# Fitting a helical minibinder to a bacterial endonuclease domain

A patch of exposed strands poses an awkward chemical problem. Its aromatic rings favor nonpolar cover, yet acidic and basic side chains lie close by, and these are costly to strip of water unless they gain a partner. The site considered here is such a patch, on a putative restriction endonuclease domain-containing protein from bacteria.

Target sequence: MTTTLKKWTYKDYLKLPDDKRYEIINGELLEVPAPTTTHQRIVGKLFRILSDFVESKELGEVFVSPVDVILSEDNVFQPDIVFVSKDRKEIIKERGIFGAPDLVIEVISPSTLKRDTEDKKKVYEKACVKELWLVFPGEKAVEVFFKKDKNYKVCSFGYENLSIRSCFLKGFELNLKEIF

Starting binder sequence: QEKRFERLAYMAFRYFKQALEDGDEEEAEEAFDQFKEIVARMSKDDPEREEFLQEARKAILDNGYEGFDFDFFR

This is the structural model for those sequences.
């Protein structure tokens, strides 16, 4: 029997062992390594700050990794932080989030992953994730992308002790000293 | 390390170029201030420093903006 090159799907993902974490990016299965304490510290601070804002205004729900986000059959991600608006809560299932969150935050690991982040960024853009934050611990910087028409545009950029804002969550501002 | 500021300069330049192309003068001025601060921290021996300066000057001229400080590019 001759088969074509297999692409990984969410159906395949469900059969994987539970002792490791994985992502599927455009059909390619990738193991997710354990995060550093620096990464965990930044994610924890972001999660607390974002959750406080979202809850105070009853805007929806925030999740922190590990959490499965199923964007398509061949794109199953585990973003660091996701936000889903209350009017889209139907995509929130027990097993994961089935569809595009409204806002995603990725805390970038060292420079070898920059290209991989570009691949995921294109998938988020195509899947209609409204806003994407790329957080760079090494640079102490954040780029906020907001989807305008078909493409991401930079909504906000900051570094070190500057502030950034969300274009999706109106009124949300973050001084980067709070997370770096 | 020198590559930290190269990556920051690239991010700042992207933001700056986009603000210019969108015609958002207030955003472009903010982005330019950030870009200037980062480039000033790059090593004078870094060949990318001059490339960033040349690309920023070109972007300003291509978009017809007259309010920016061209002396920075000298």
């Amino acid at each position: 029997m001759t088969t074509t090159l297999k692409k990984w799907t969410y159906k395949d993902y469900l059969k994987l062992p539970d002792d490791k974490r994985y992502e599927i990016i455009n059909g390619e299965l990738l193991e997710v390594p354990a995060p550093t304490t620096t990464h965990q510290r930044i994610v924890g601070k972001l999660f607390r700050i974002l959750s406080d804002f979202v809850e105070s205004k009853e805007l929806g729900e925030v999740f922190v990794s590990p959490v499965d986000v199923i964007l398509s059959e061949d794109n199953v991600f585990q973003p660091d932080i996701v936000f889903v608006s209350k009017d889209r809560k139907e995509i929130i299932k027990e097993r994961g989030i089935f569809g595009a969150p409204d806002l995603v935050i990725e805390v970038i690991s060292p420079s070898t992953l920059k290209r991989d982040t570009e691949d995921k960024k294109k998938v988020y853009e195509k899947a209609c994730v409204k806003e994407l934050w790329l957080v760079f611990p090494g640079e102490k910087a954040v780029e906020v992308f907001f989807k305008k028409d078909k493409n991401y545009k930079v909504c906000s950029f900051g570094y070190e002790n500057l502030s950034i804002r969300s274009c999706f969550l109106k009124g949300f501002e973050l001084n980067l000293k709070e997370i770096f | 390390q020198e590559k930290r500021f190269e990556r920051l300069a690239y991010m700042a330049f992207r933001y700056f170029k986009q603000a210019l192309e969108d015609g958002d003068e207030e955003e472009a001025e903010e982005a330019f201030d950030q870009f200037k601060e980062i480039v000033a921290r790059m090593s004078k021996d870094d060949p990318e420093r001059e490339e960033f300066l040349q690309e920023a000057r070109k972007a300003i001229l291509d978009n017809g903006y007259e309010g920016f400080d061209f002396d920075f590019f000298r």

All structures and binding outcomes here are computed predictions, and none comes from a laboratory measurement. The binder has 74 residues, so any residue numbered above 100 belongs to the target. Each round mutates the baseline, the best design so far, and is compared with it.

## Round 1: L8Y/Q34F

Leu8, on the binder's first helix, rests against the target's Glu139 and Tyr159. Gln34, on the second, touches Tyr159 and Leu162. With both made aromatic, the design ranks about the same, and the baseline stays.

Tyr8 adds hydrogen bonds to Glu160 and the Glu139 backbone, while Phe34 trades Leu162 for Phe157. However, Arg4 loses its hydrogen bonds to the target backbone, so gains and losses may cancel.

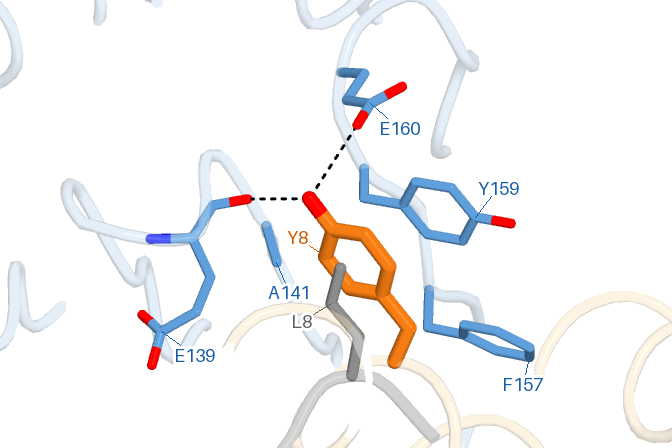
L8Y beside Glu139, Tyr159 and Glu160, with the old side chain gray, the new one orange and target residues blue. Throughout, dashed lines are the polar contacts of just the one model drawn; only those that persist from model to model count as bonds in the text.

## Round 2: M11K/Q34I

Met11 lies against Phe136, Glu139, Glu143 and Phe157, and Gln34 against Tyr159 and Leu162. The variant ranks better and becomes the baseline.

Lys11 still packs on both rings and forms a salt bridge with Glu139. Its hydrocarbon stem and charged tip plausibly suit this half aromatic, half acidic spot. Ile34 extends the nonpolar contact to Phe157, and binder Glu30 now pairs with Arg165. Either mutation could account for the gain.

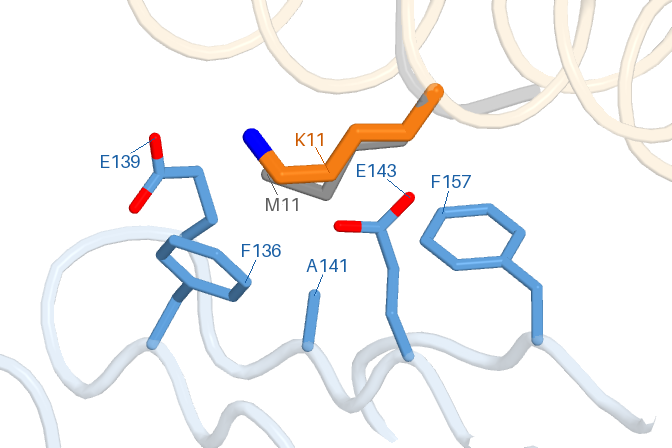
M11K among Phe136, Glu139, Glu143 and Phe157.

## Round 3: K11V/R41H

Lys11 bridges to Glu139, while Arg41, on the second helix, pairs with Glu160 and hydrogen bonds to Tyr159. Shortening both gives a design that ranks far worse.

Val11 loses Phe136 and Glu139, and His41 only grazes Tyr159. These target acids probably call for long, positively charged partners.

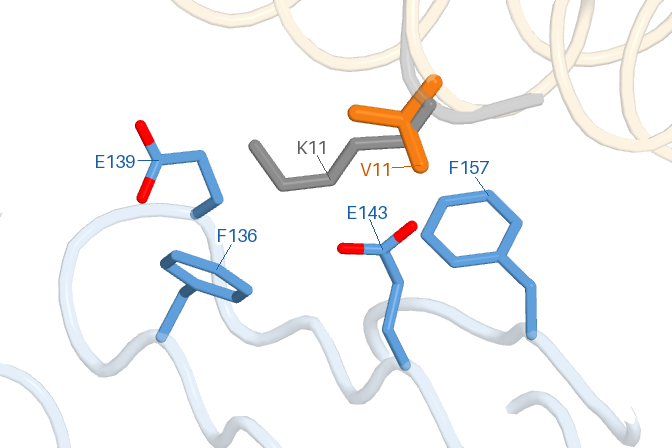
K11V near Phe136, Glu139, Glu143 and Phe157.

## Round 4: R4Q/D22L/E27A/I34E

Arg4 bonds to the backbone of Gly138 and Glu139 and pairs with Glu160. Asp22 pairs with Lys153, Glu27 with Arg165, and Ile34 covers Phe157, Tyr159 and Leu162. This combination ranks far worse.

Gln4 and Glu34 hardly reach the target, Leu22 and Ala27 make no lasting contact, and Glu30 loses its salt bridge. Placing an acid against a nonpolar patch is probably costly, but too much changes to blame one mutation.

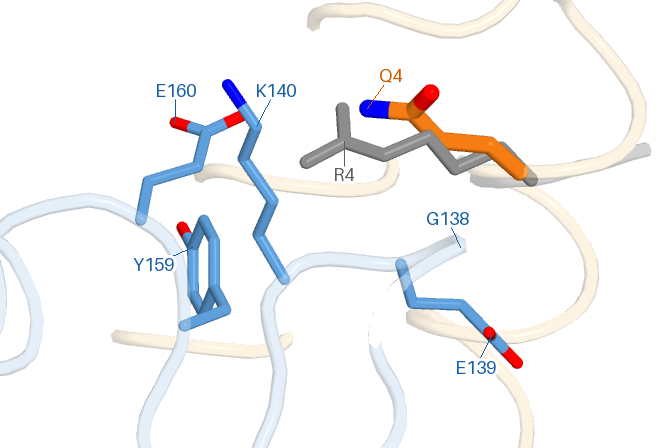
R4Q next to Gly138, Glu139 and Glu160.

## Round 5: A12F/Y15S/I34L/E37D

Ala12, Tyr15 and Ile34 all touch Phe157. Tyr15 also meets Val154 and hydrogen bonds to Arg165, while Glu37 hydrogen bonds to Tyr159. The result ranks far worse.

No reliable binding arrangement emerges, so there are no new contacts to read. A ring at 12 might crowd Phe157, while serine at 15 could leave it uncovered.

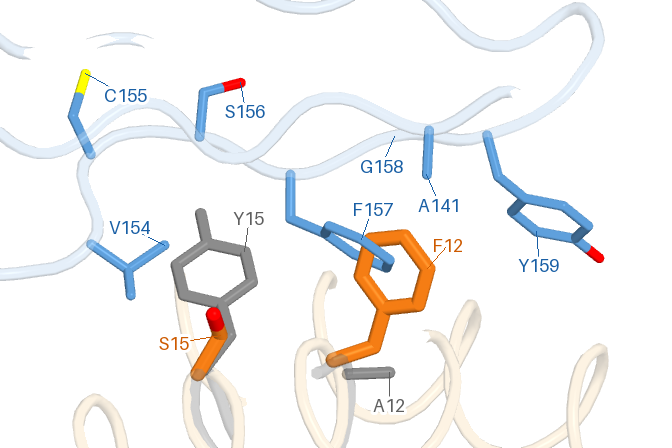
Y15S/A12F overlaid on the earlier design's pose, near Val154, Phe157 and Tyr159.

## Round 6: K11E/Y15Q

Lys11 sits by Glu139 and Glu143, and Tyr15 lies across Val154 and Phe157. Reversing the charge and removing the ring yields a variant that ranks far worse.

The binder shifts position. Glu11 merely brushes Val154, and Gln15 touches Lys153 and Val154, leaving Phe157. Repulsion from the target's acids and lost aromatic packing may both contribute.

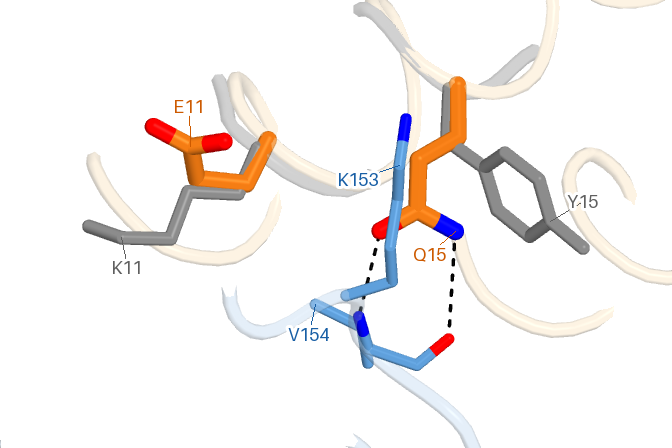
Y15Q/K11E near Lys153 and Val154, with the old binder overlaid on the new pose.

## Round 7: A12R/Y15Q

Ala12 and Tyr15, a helical turn apart, share the contact with Phe157. Again the design ranks far worse.

The complex cannot be modelled with confidence. Arginine may be too large for the space alanine occupies, though the accompanying loss of the ring could be enough by itself.

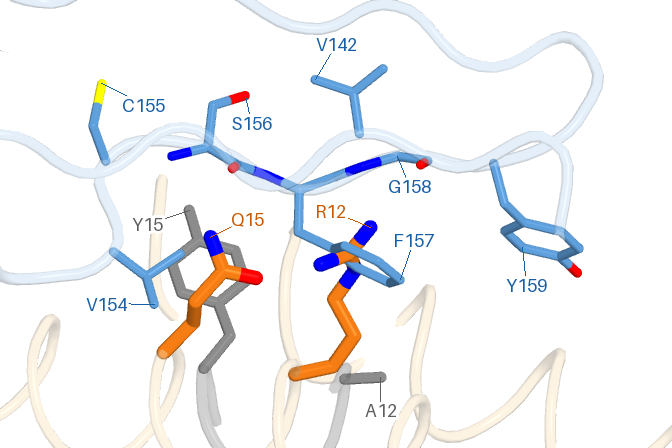
Y15Q/A12R overlaid on the earlier design's pose, beside Val154, Phe157 and Tyr159.

## Round 8: E37Q/R41F

Glu37 and Arg41 both hydrogen bond to Tyr159, and Arg41 also pairs with Glu160. The double mutant ranks worse.

Gln37 preserves its hydrogen bond and packs against the ring, whereas Phe41 makes only marginal contact. The lost arginine interactions are the likelier cause.

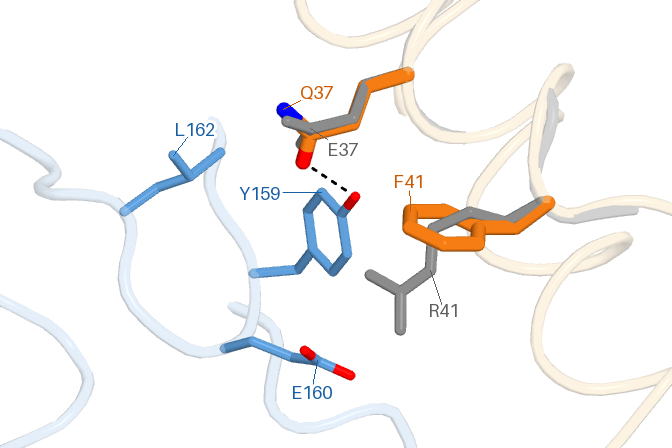
E37Q/R41F by Tyr159, Glu160 and Leu162.

## Round 9: F5L/R14M/Y15F/I38L

Phe5 skims Tyr159 and Glu160. Arg14 pairs with Glu143 but sits near the like-charged Lys121. Tyr15 covers Val154 and Phe157, and Ile38 touches Tyr159. The variant ranks level with the baseline, which is retained.

Leu5 and Met14 have no persistent contacts, and Leu38 keeps Tyr159. Phe15 gives up the Arg165 hydrogen bond but lies along the strand from Val154 to Phe157, suggesting that the ring matters more than the hydroxyl.

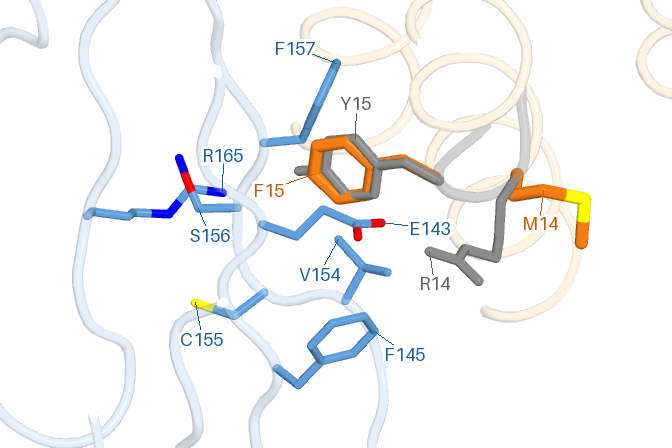
Y15F/R14M with Glu143, Val154, Phe157 and Arg165.

## Round 10: F5Y/R14E/Y15W/E27D

Phe5 is again at the margin, Arg14 pairs with Glu143, Tyr15 lies on Val154 and Phe157, and Glu27 pairs with Arg165. The ranking is essentially unchanged, so nothing carries forward.

Trp15 spans the same stretch as phenylalanine, Asp27 keeps its salt bridge, and Tyr5 stays peripheral. Glu14 loses contact. Perhaps Arg14 contributes little because Lys121 offsets its attraction to Glu143, or the larger ring compensates.

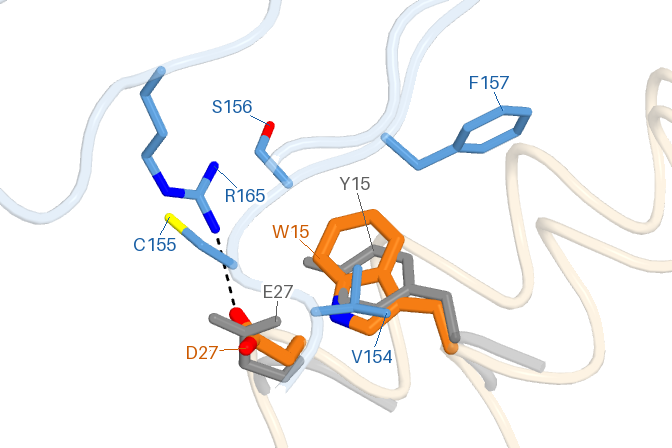
Y15W/E27D along Val154 through Phe157 and near Arg165.

## Round 11: R4P/L8K/Q18K/I34V

Arg4 and Leu8 both touch Glu139, and Leu8 joins Ile34 on Tyr159. Gln18 meets Lys153 and bonds to the Val154 backbone. Together the mutations rank far worse.

The prediction settles on no dependable pose. Proline cannot reproduce the arginine's bonds, Lys8 brings charge to a packing position, and Lys18 might repel Lys153, but these effects cannot be separated.

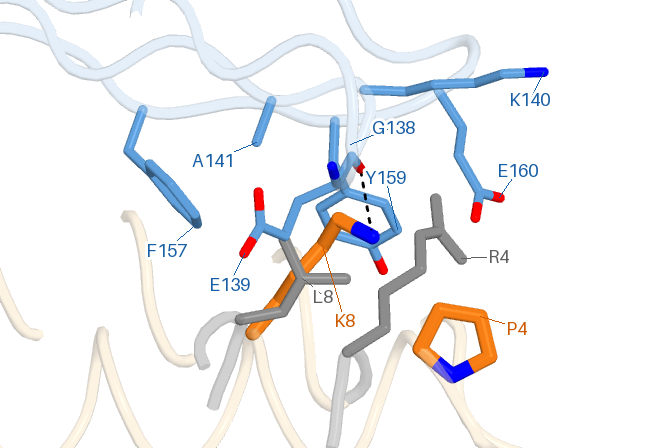
L8K/R4P overlaid on the earlier design's pose, near Glu139, Tyr159 and Glu160.

## Round 12: L8I/K11H/Y15V/I38E

Leu8 and Ile38 flank Tyr159, Lys11 pairs with Glu139, and both Lys11 and Tyr15 cover Phe157. This variant also ranks far worse.

Its placement on the target is uncertain. Shorter side chains at 11 and 15, plus an acid at 38, plausibly undermine the packing on both rings.

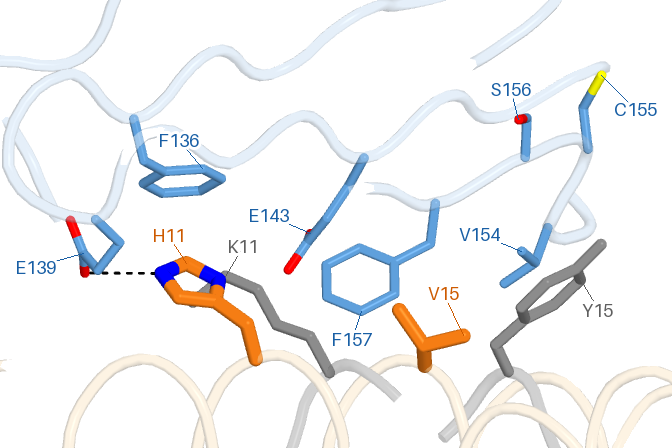
K11H/Y15V overlaid on the earlier design's pose, near Phe136, Glu139, Val154 and Phe157.

## Round 13: F5L/R7L/A12L/E30K

Phe5 sits at the edge, Arg7 pairs with Glu139, Ala12 touches Phe157, and Glu30 pairs with Arg165. The design ranks far worse.

Leu7 keeps contact but cannot form a salt bridge, and Lys30 puts a positive charge beside Arg165. Leu12 touches Phe157 while Ile34 loses it, possibly through crowding. Leu5, tolerated in round 9, is the least likely cause.

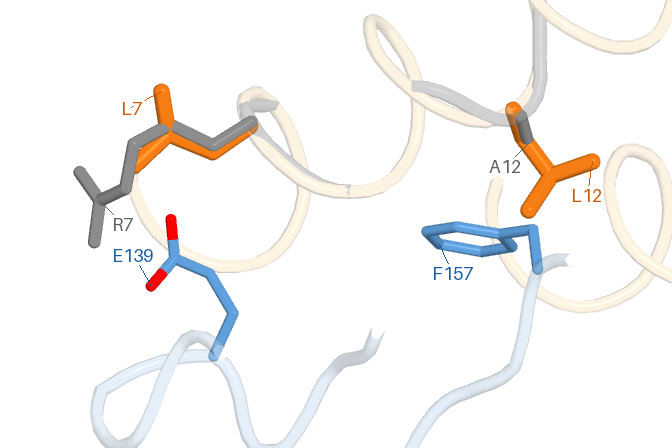
R7L/A12L against Glu139 and Phe157.

## Round 14: Y10E/Y15F/Q18D/E27K

Tyr10 has no stable target contact. Tyr15 covers Val154 and Phe157, Gln18 touches Lys153 and bonds to the Val154 backbone, and Glu27 pairs with Arg165. This design ranks better, and all four mutations enter the baseline.

Phe15 lies along the strand, and Asp18 retains the backbone bond. Binder Glu21 now pairs with Lys153, and Asp22 with Lys148, so a more acidic helix end may suit these lysines. Glu10 stays out of contact, and Lys27 loses the salt bridge. Y15F also appeared in a round with no net gain, so it cannot be credited alone.

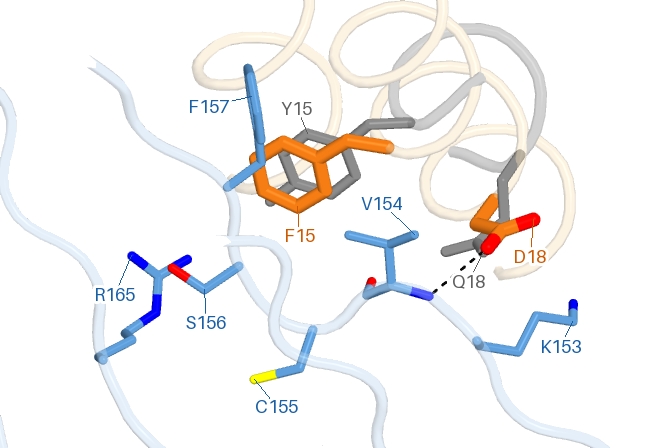
Y15F/Q18D beside Lys153, Val154 and Phe157.

## Round 15: E37S/D46N

Glu37 packs on Tyr159 and hydrogen bonds to it, while Asp46 sits in a loop without steady target contact. The pair ranks far worse.

Ser37 keeps a hydrogen bond but no longer packs, and Arg41 loses its own bond to Tyr159. Asn46 remains out of contact. A looser hold on Tyr159 may contribute, though these modest changes do not fully explain so large a drop.

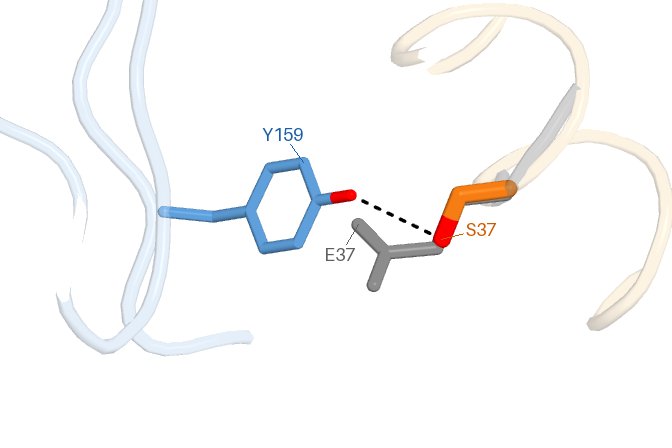
E37S beside Tyr159, with the old binder overlaid on the new pose.

## The final design

The best design comes from round 14 and carries Y10E/M11K/Y15F/Q18D/E27K/Q34I. It ranks better than the start, and its interface is predicted with confidence.

Final binder sequence: QEKRFERLAEKAFRFFKDALEDGDEEKAEEAFDIFKEIVARMSKDDPEREEFLQEARKAILDNGYEGFDFDFFR

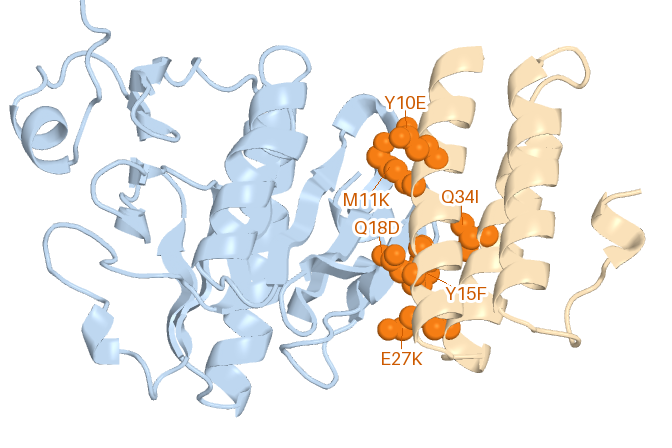
The final complex, with the target pale blue, the binder pale orange and side chains that differ from the start as orange spheres.

## What this target wants

The predictions favor a nonpolar center over the target's Val154, Phe157, Tyr159 and Leu162. The binder supplies it with an aromatic ring at 15, a small residue at 12, and aliphatic side chains at 8, 34 and 38. Isoleucine appears to suit 34, and a side chain as long as glutamate at 37 both packs on Tyr159 and bonds to it.

Around that center, the predictions favor complementary charge. Arg4, Arg7, Lys11 and Arg41 face the acidic region formed by Glu139, Glu143 and Glu160. Acids at 18, 21 and 22 face Lys148 and Lys153, and Glu30 meets Arg165. Positions 5, 10, 14 and 27 appear more permissive.

The changes to avoid are losing the ring at 15, enlarging 12, putting acids at 11, 34 or 38, reversing the charge at 30, and removing the long basic side chains at 4, 7, 11 and 41. Because every round combines mutations, these preferences are inferred from patterns across variants.